A glycine ends the chain of the archaeal protein ThiS, and in this family it carries sulfur for thiamine biosynthesis. ThiS was our target, and the binder was a nanobody. Every structure and binding effect I describe came from a prediction model, not a laboratory test.

The target sequence: MRVVLTGAGLDTEIEIDAGSSIHDILVKANIHPSTVIVSYDEKILPHNTSIDDDLTLALIIVSSGG

The starting nanobody: EVQLQESGGGLVQAGGSLRLSCAASGSISSFELTGWYRQAPGKQREVVAVIDSDGDTHYVDSVKGRFTISRDNAKNTVYLQMNSLKPEDTAVYYCNVNLSGRPDDNEWGKGTLVTVSS

A model of the two together, with the target as the first chain:
């Protein structure tokens, strides 16, 4: 499957297996999961969200803990 | 079905504070992620802060150190404490919950208006 990552200075494409999580996608892209949240269709998805289709995810740089 | 109601918006002077509440009702077992979003006039809705099911919080840079997201599980309510408010924080604030960890399984609140005067 093909996932496009945009935002946070990125415009790249990742090949993944169907049913991979957002966490798995971030790890494969060498992005620390604690540094970003992931937006799809104007909503933030949990990192444990499973991806079953080709799509585009927007990454947003964040700080943890407030 | 889950329904969300935001409250706590209003008019406040720059430098002031407000606390927003997002109360959930209906049949729920857990939220996978709850977020606060805001939409200023003529702009796209943007995420402000999120809290996940483990209680981990994340903030966009524009609000870091000024806003705090928190959750009261006994009341099924998520809060946004907004301190050191600026006129650019003026927006309608929405909460959204992801219920199951699937992209299409989410609910929006109706929004609460925050106006920050200079």
């Amino acid at each position: 499957m093909r996932v496009v990552l945009t935002g946070a200075g990125l415009d790249t494409e990742i090949e993944i297996d169907a049913g991979s999580s957002i966490h798995d996608i971030l790890v494969k892209a060498n992005i620390h999961p604690s540094t970003v949240i992931v937006s799809y269709d104007e909503k933030i998805l949990p990192h444990n969200t499973s991806i079953d289709d080709d799509l585009t995810l927007a990454l947003i740089i964040v700080s943890s803990g407030g | 079905e889950v329904q969300l109601q935001e409250s706590g918006g209003g008019l406040v002077q720059a430098g002031g504070s407000l606390r927003l509440s997002c109360a959930a009702s209906g049949s729920i077992s857990s939220f996978e992620l709850t977020g606060w979003y805001r939409q200023a006039p003529g702009k796209q809705r943007e995420v402000v802060a999120v809290i996940d099911s483990d209680g981990d919080t994340h903030y966009v840079d524009s609000v870091k150190g000024r806003f705090t997201i928190s959750r009261d599980n006994a009341k099924n309510t998520v809060y946004l404490q907004m301190n050191s408010l600026k006129p650019e924080d003026t927006a309608v604030y929405y909460c959204n919950v992801n219920l199951s960890g699937r992209p299409d399984d989410n609910e929006w609140g109706k929004g609460t208006l925050v106006t920050v005067s200079s």

I number residues sequentially along each chain, without an antibody scheme. At the start, the nanobody's CDR2 lay along the target's tail, making backbone hydrogen bonds with Ser63 and Gly65. CDR1, CDR3 and framework residues gathered around the target's loop from Lys43 to Thr49. Each round mutated the best design so far, which I call the reference.

My read on the first round, L33G/T57S/Y59H, was a large predicted loss in affinity. The model found no convincing way to dock this variant. The binder's Leu33 had rested against the target's Ile44 and Pro46, while its Thr57 and Tyr59 had held the tail. Shrinking all three may have weakened both areas at once, and the starting design remained the reference.

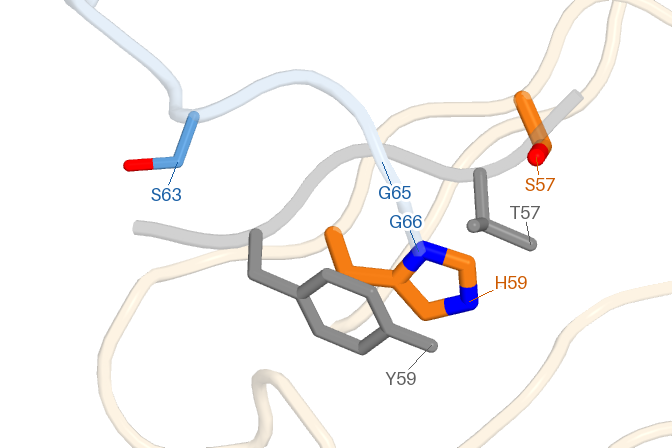
Y59H and T57S near the target's Ser63, Gly65 and Gly66, with old side chains gray, new ones orange and target residues blue. Here and below, any dashes link polar atoms that lie close in one sampled model; the text follows the consensus of the predictions, so the two can differ.

The computed outcome of G101Y/P103W, in CDR3, was a loss of binding. Binder position 101 traded its backbone hydrogen bond to the target's Thr49 for contact with Asn48. At 103, tryptophan kept the target's Leu45 and reached Tyr40, but left Thr49. The added bulk perhaps pulled the loop off that threonine, and the pair was dropped.

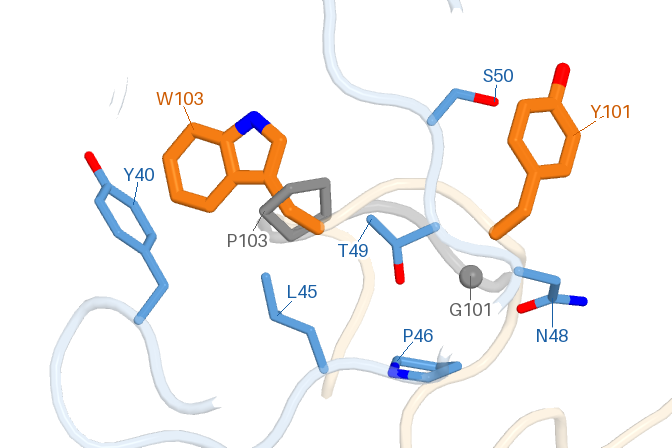
P103W and G101Y beside the target's Tyr40, Leu45, Asn48 and Thr49.

With V50M/Y59N, binding was expected to fall below the reference. In CDR2, Met50 touched the target's Ile44 but no longer Ile37. The binder's Asn59 kept the backbone bond to the target's Ser63 but lacked the ring that had covered Gly65, and its Lys64 stopped hydrogen bonding to Ser63. Thinner packing was a plausible cause, and neither mutation stayed.

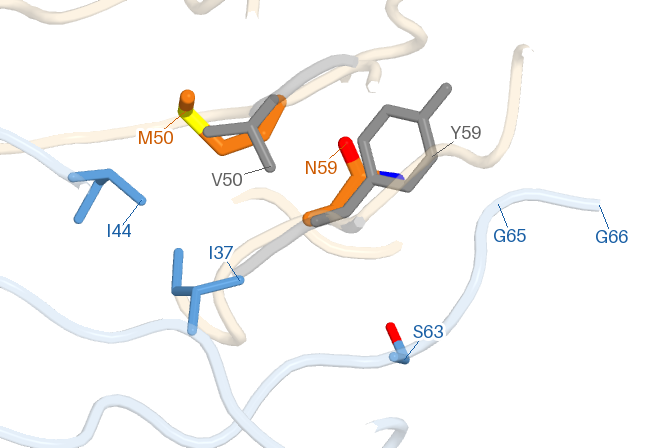
Y59N and V50M with the target's Ile37, Ile44, Ser63 and Gly65.

I read N96R/N98Y as a probable steep loss in affinity. These CDR3 asparagines had lain against the target's Lys43 and Pro46, respectively, and the variant gave no reliable complex. Arginine beside lysine could bring repulsion, and tyrosine could crowd the proline, but both were guesses. The reference stood.

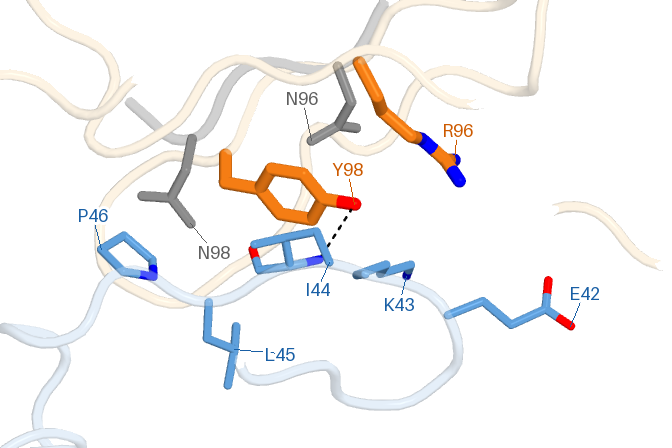
N98Y and N96R near the target's Lys43 and Pro46.

The predicted outcome of P103I was a gain in binding. The binder's proline had touched the target's Leu45 and Thr49, whereas isoleucine reached Tyr40. A branched hydrocarbon presumably suited that aromatic neighbor, enough to offset a lost hydrogen bond from the binder's Lys64 to the target's Ser63. This single mutant became the reference.

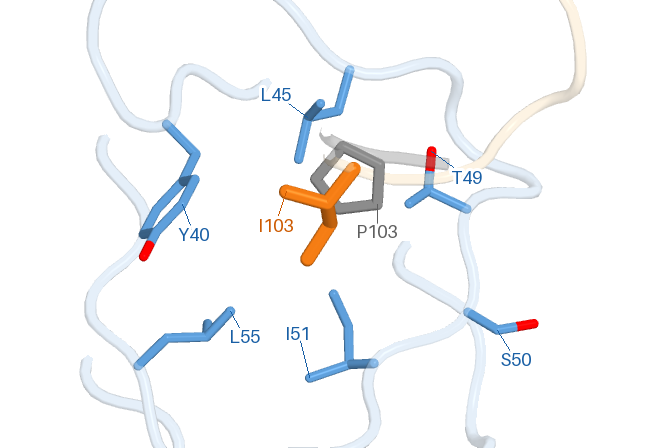
P103I among the target's Tyr40, Leu45 and Thr49.

With H58Y/Y59M, binding was expected to stay about level. The binder's Tyr58 kept histidine's contacts with the target's Ile37 and Val62 and added Ser64. Its Met59 preserved both the backbone bond to the target's Ser63 and the packing on Gly65. An aromatic ring at 59 thus seemed dispensable in this pairing, but the reference did not change.

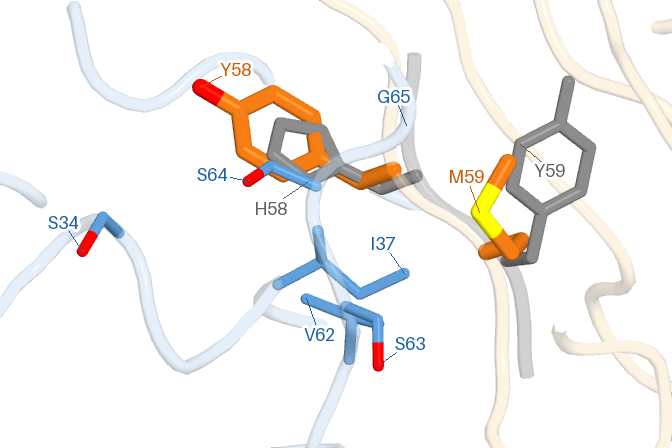
H58Y and Y59M with the target's Ile37, Val62, Ser63, Ser64 and Gly65.

For T57V/I103F, my read was a predicted loss in affinity. The binder's Val57 retained the backbone pairing with the target's Gly65, but had no hydroxyl for threonine's additional hydrogen bond. Its Phe103 left the target's Tyr40 for Leu45, Thr49, Ile51 and Leu55. Broader hydrophobic contact did not rescue the pair, which was set aside.

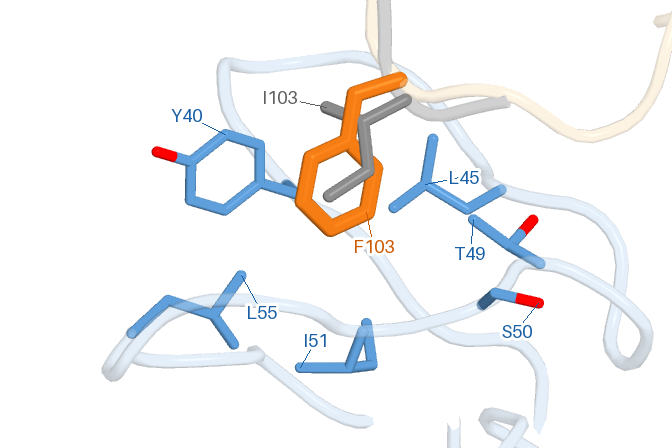
I103F among the target's Tyr40, Leu45, Thr49, Ile51 and Leu55.

The modelled outcome of D56E/Y59W was a gain in binding. The binder's Glu56 only grazed the target's terminal glycines, where aspartate had made no lasting contact. Its Trp59 kept the backbone bond and spread across the target's Ser63, Ser64 and Gly65. The binder's His58 gained a hydrogen bond to Ser64, while its Lys64 came off Ser63. A broad ring plausibly suited such small residues, though the mutations were not separated. Both entered the reference.

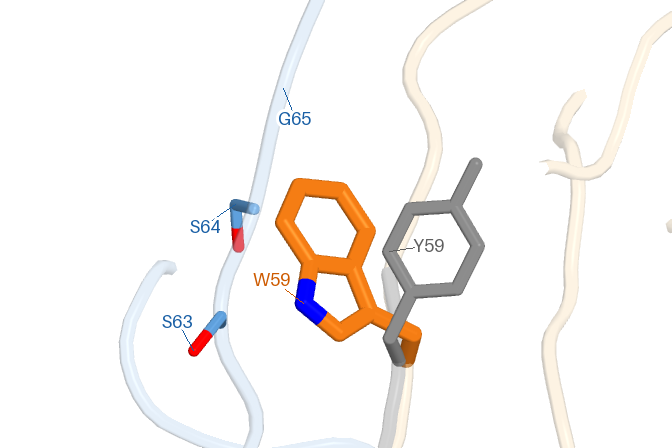
Y59W against the target's Ser63, Ser64 and Gly65.

With W59Q, binding was expected to decrease. Glutamine kept the backbone pairing and added a hydrogen bond to the backbone of the target's Ser63, but gave up Ser64 and Gly65. The binder's His58 and Lys64 picked up some packing on the tail. Because this mutation came alone, it suggested that tryptophan's coverage outweighed an extra polar bond. Tryptophan stayed.

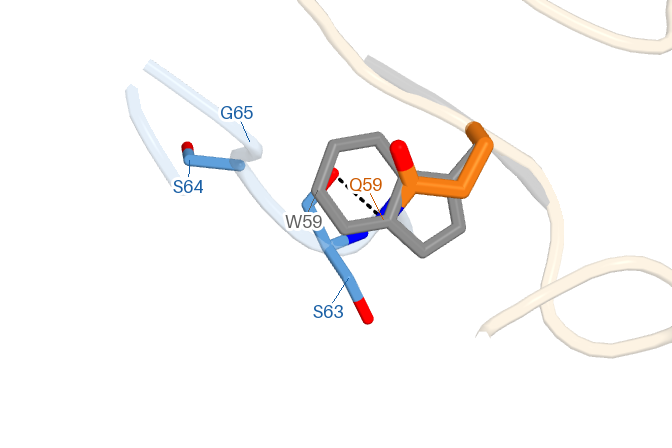
W59Q beside the target's Ser63, Ser64 and Gly65.

I read S53K/R102E/N106H as a probable gain in affinity. Binder position 53 still had no stable contact, 102 still just brushed the target's Thr49, and histidine at 106 lay against the target's Lys43 as asparagine had. The contacts did not explain the gain, and all three mutations were carried forward together.

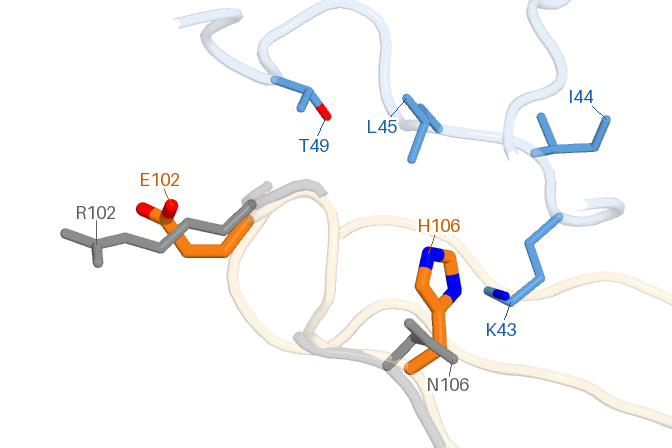
N106H and R102E near the target's Lys43 and Thr49.

The computed outcome of V50Y/G101P was a large loss of binding. The binder's Tyr50 touched the target's Ile37 instead of Ile44. Its Pro101 gave up the bond to the target's Thr49, meeting Asn48 and the backbone of Ser50 instead. The binder's Thr57 also lost its side-chain bond to the target's Gly65, and its His58 left Ile37. The disturbance seemed to spread along CDR2, and the variant was discarded.

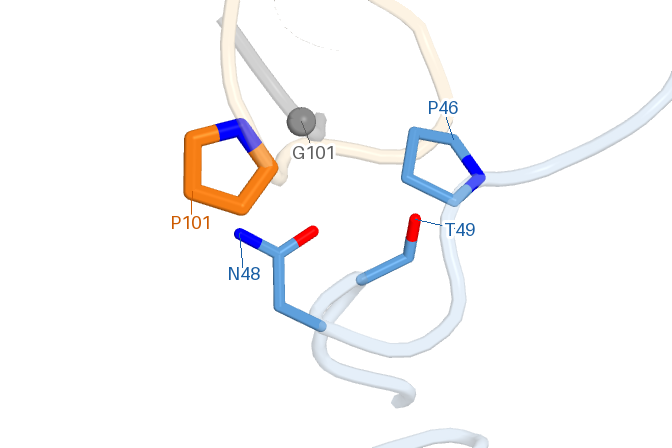
G101P near the target's Pro46, Asn48 and Thr49.

With G55A/N98R/I103V, binding was expected to drop sharply. Binder position 55 still skimmed the target's Gly66, and Arg98 added the target's Leu45 to Pro46. The shorter Val103 kept the target's Tyr40 but missed Leu45, which isoleucine by then also touched. The binder's Glu32 left the target's Pro46, and its Gly101 lost the bond to Thr49. I suspected a poorer fit around the target's loop, without one clear culprit. The reference held.

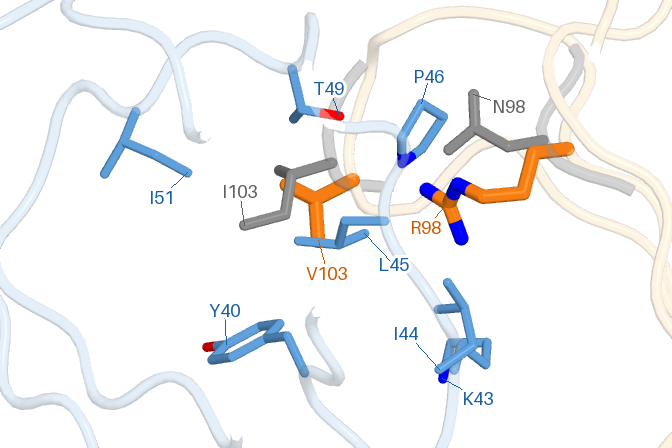
I103V and N98R with the target's Tyr40, Leu45, Pro46 and Thr49.

My read on G55L/W59L was a predicted loss in affinity. The binder's Leu55 made no sustained contact. Its Leu59 kept the backbone bond but covered only the target's Gly65, and its His58 lost the hydrogen bond to Ser64. The binder's Lys64 returned to the target's Ser63, apparently without compensating. Neither mutation was kept.

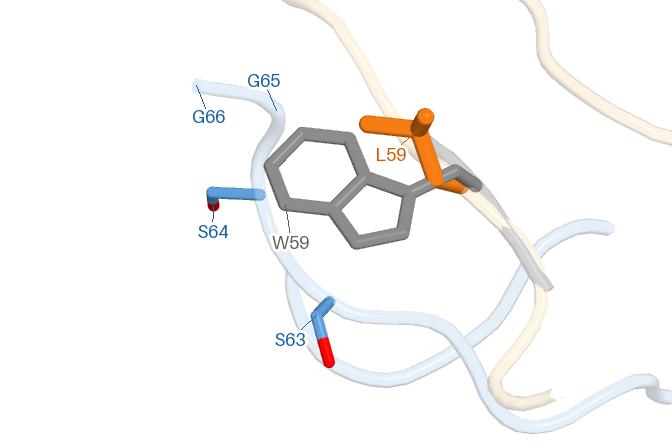
W59L along the target's tail, from Ser63 to Gly66.

The predicted outcome of W59Y/H106N, which restored two starting residues, was a loss of binding. Tyrosine kept the backbone bond but no longer lay across the target's Ser63 and Ser64. Asparagine still met the target's Lys43, while the binder's Ile103 slipped off Leu45. This fitted a preference for tryptophan without isolating it, and the reference remained.

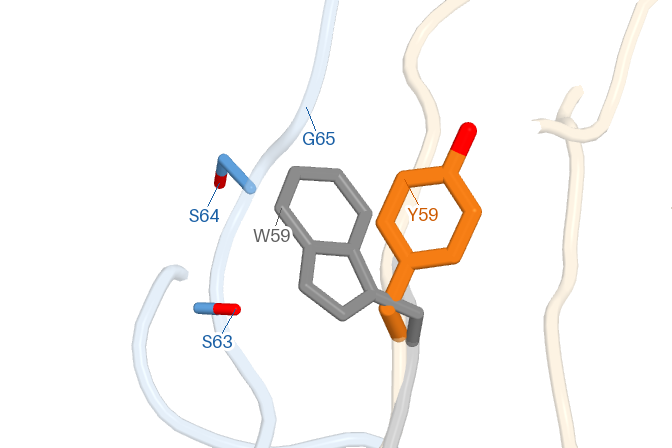
W59Y against the target's Ser63, Ser64 and Gly65.

With T57Y/I103D, binding was expected to decrease. The binder's Tyr57 kept its backbone pairing and lay on the target's Gly65 and Gly66, but threonine's side-chain bond was gone and the binder's Trp59 left Gly65. Its Asp103 touched the target's Leu45 without Tyr40, placing a charge in hydrophobic surroundings. Either change could have been costly, and both were dropped.

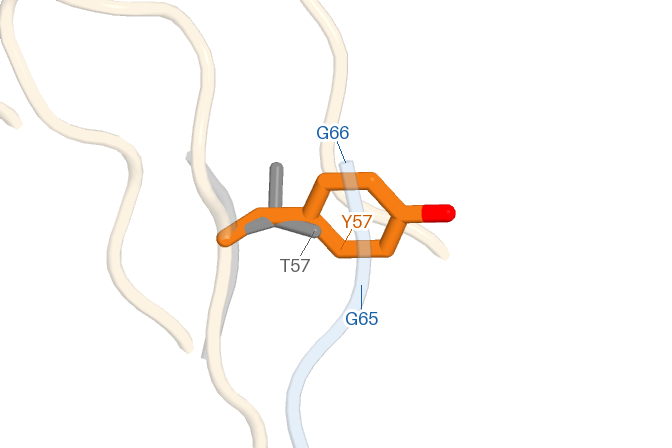
T57Y beside the target's Gly65 and Gly66.

I read L33I/G101I as a probable large loss in affinity. The binder's Ile33 kept the target's Pro46 but lost Ile44. Its Ile101, like proline before, exchanged the bond to the target's Thr49 for Asn48 and the backbone of Ser50. A new salt bridge from the binder's Arg45 to the target's Glu42 evidently fell short of compensating, and the reference stayed.

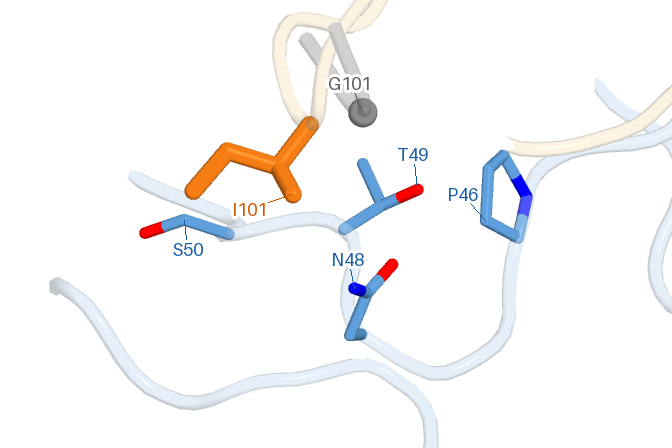
G101I near the target's Asn48, Thr49 and Ser50.

The best design overall therefore carried S53K/D56E/Y59W/R102E/P103I/N106H. It was predicted to bind far better than the start, with a confidently modelled interface.

Its sequence: EVQLQESGGGLVQAGGSLRLSCAASGSISSFELTGWYRQAPGKQREVVAVIDKDGETHWVDSVKGRFTISRDNAKNTVYLQMNSLKPEDTAVYYCNVNLSGEIDDHEWGKGTLVTVSS

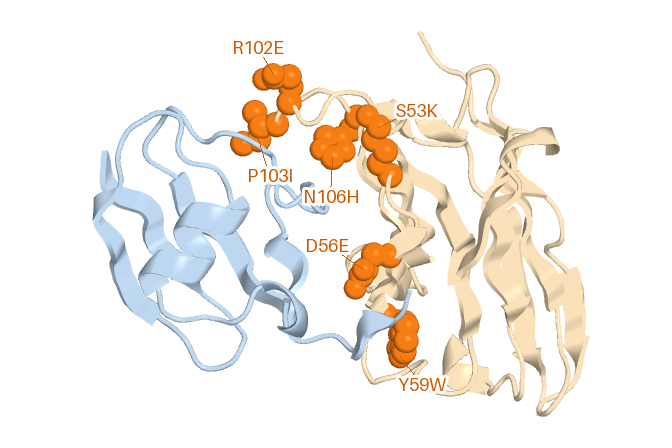
The final complex, with the target pale blue, the binder pale orange and side chains that differ from the start as orange spheres.

So what did this target want? Along its tail, the predictions favored backbone pairing from binder positions 57 and 59, with threonine's hydroxyl at 57, a broad tryptophan at 59, and His58 reaching the target's Ile37, Val62 and Ser64. Near the target's Tyr40 and Leu45, they favored a medium-sized hydrophobic side chain at 103, with isoleucine beating proline directly.

Around the target's loop, the favored design kept Leu33 and Val50 on its Ile44, Glu32 and Asn98 on its Pro46, and Gly101 bonded to its Thr49. The binder's Tyr37, His106 and Trp108 surrounded the target's Lys43, though Tyr37 and Trp108, like Glu32, were never varied.

The predictions argued against glutamine at binder position 59. More tentatively, since those mutations came in combinations, they disfavored replacing Gly101 or Leu33, enlarging positions 50, 96 or 98, removing the hydroxyl at 57, and putting an aromatic or acidic residue at 103.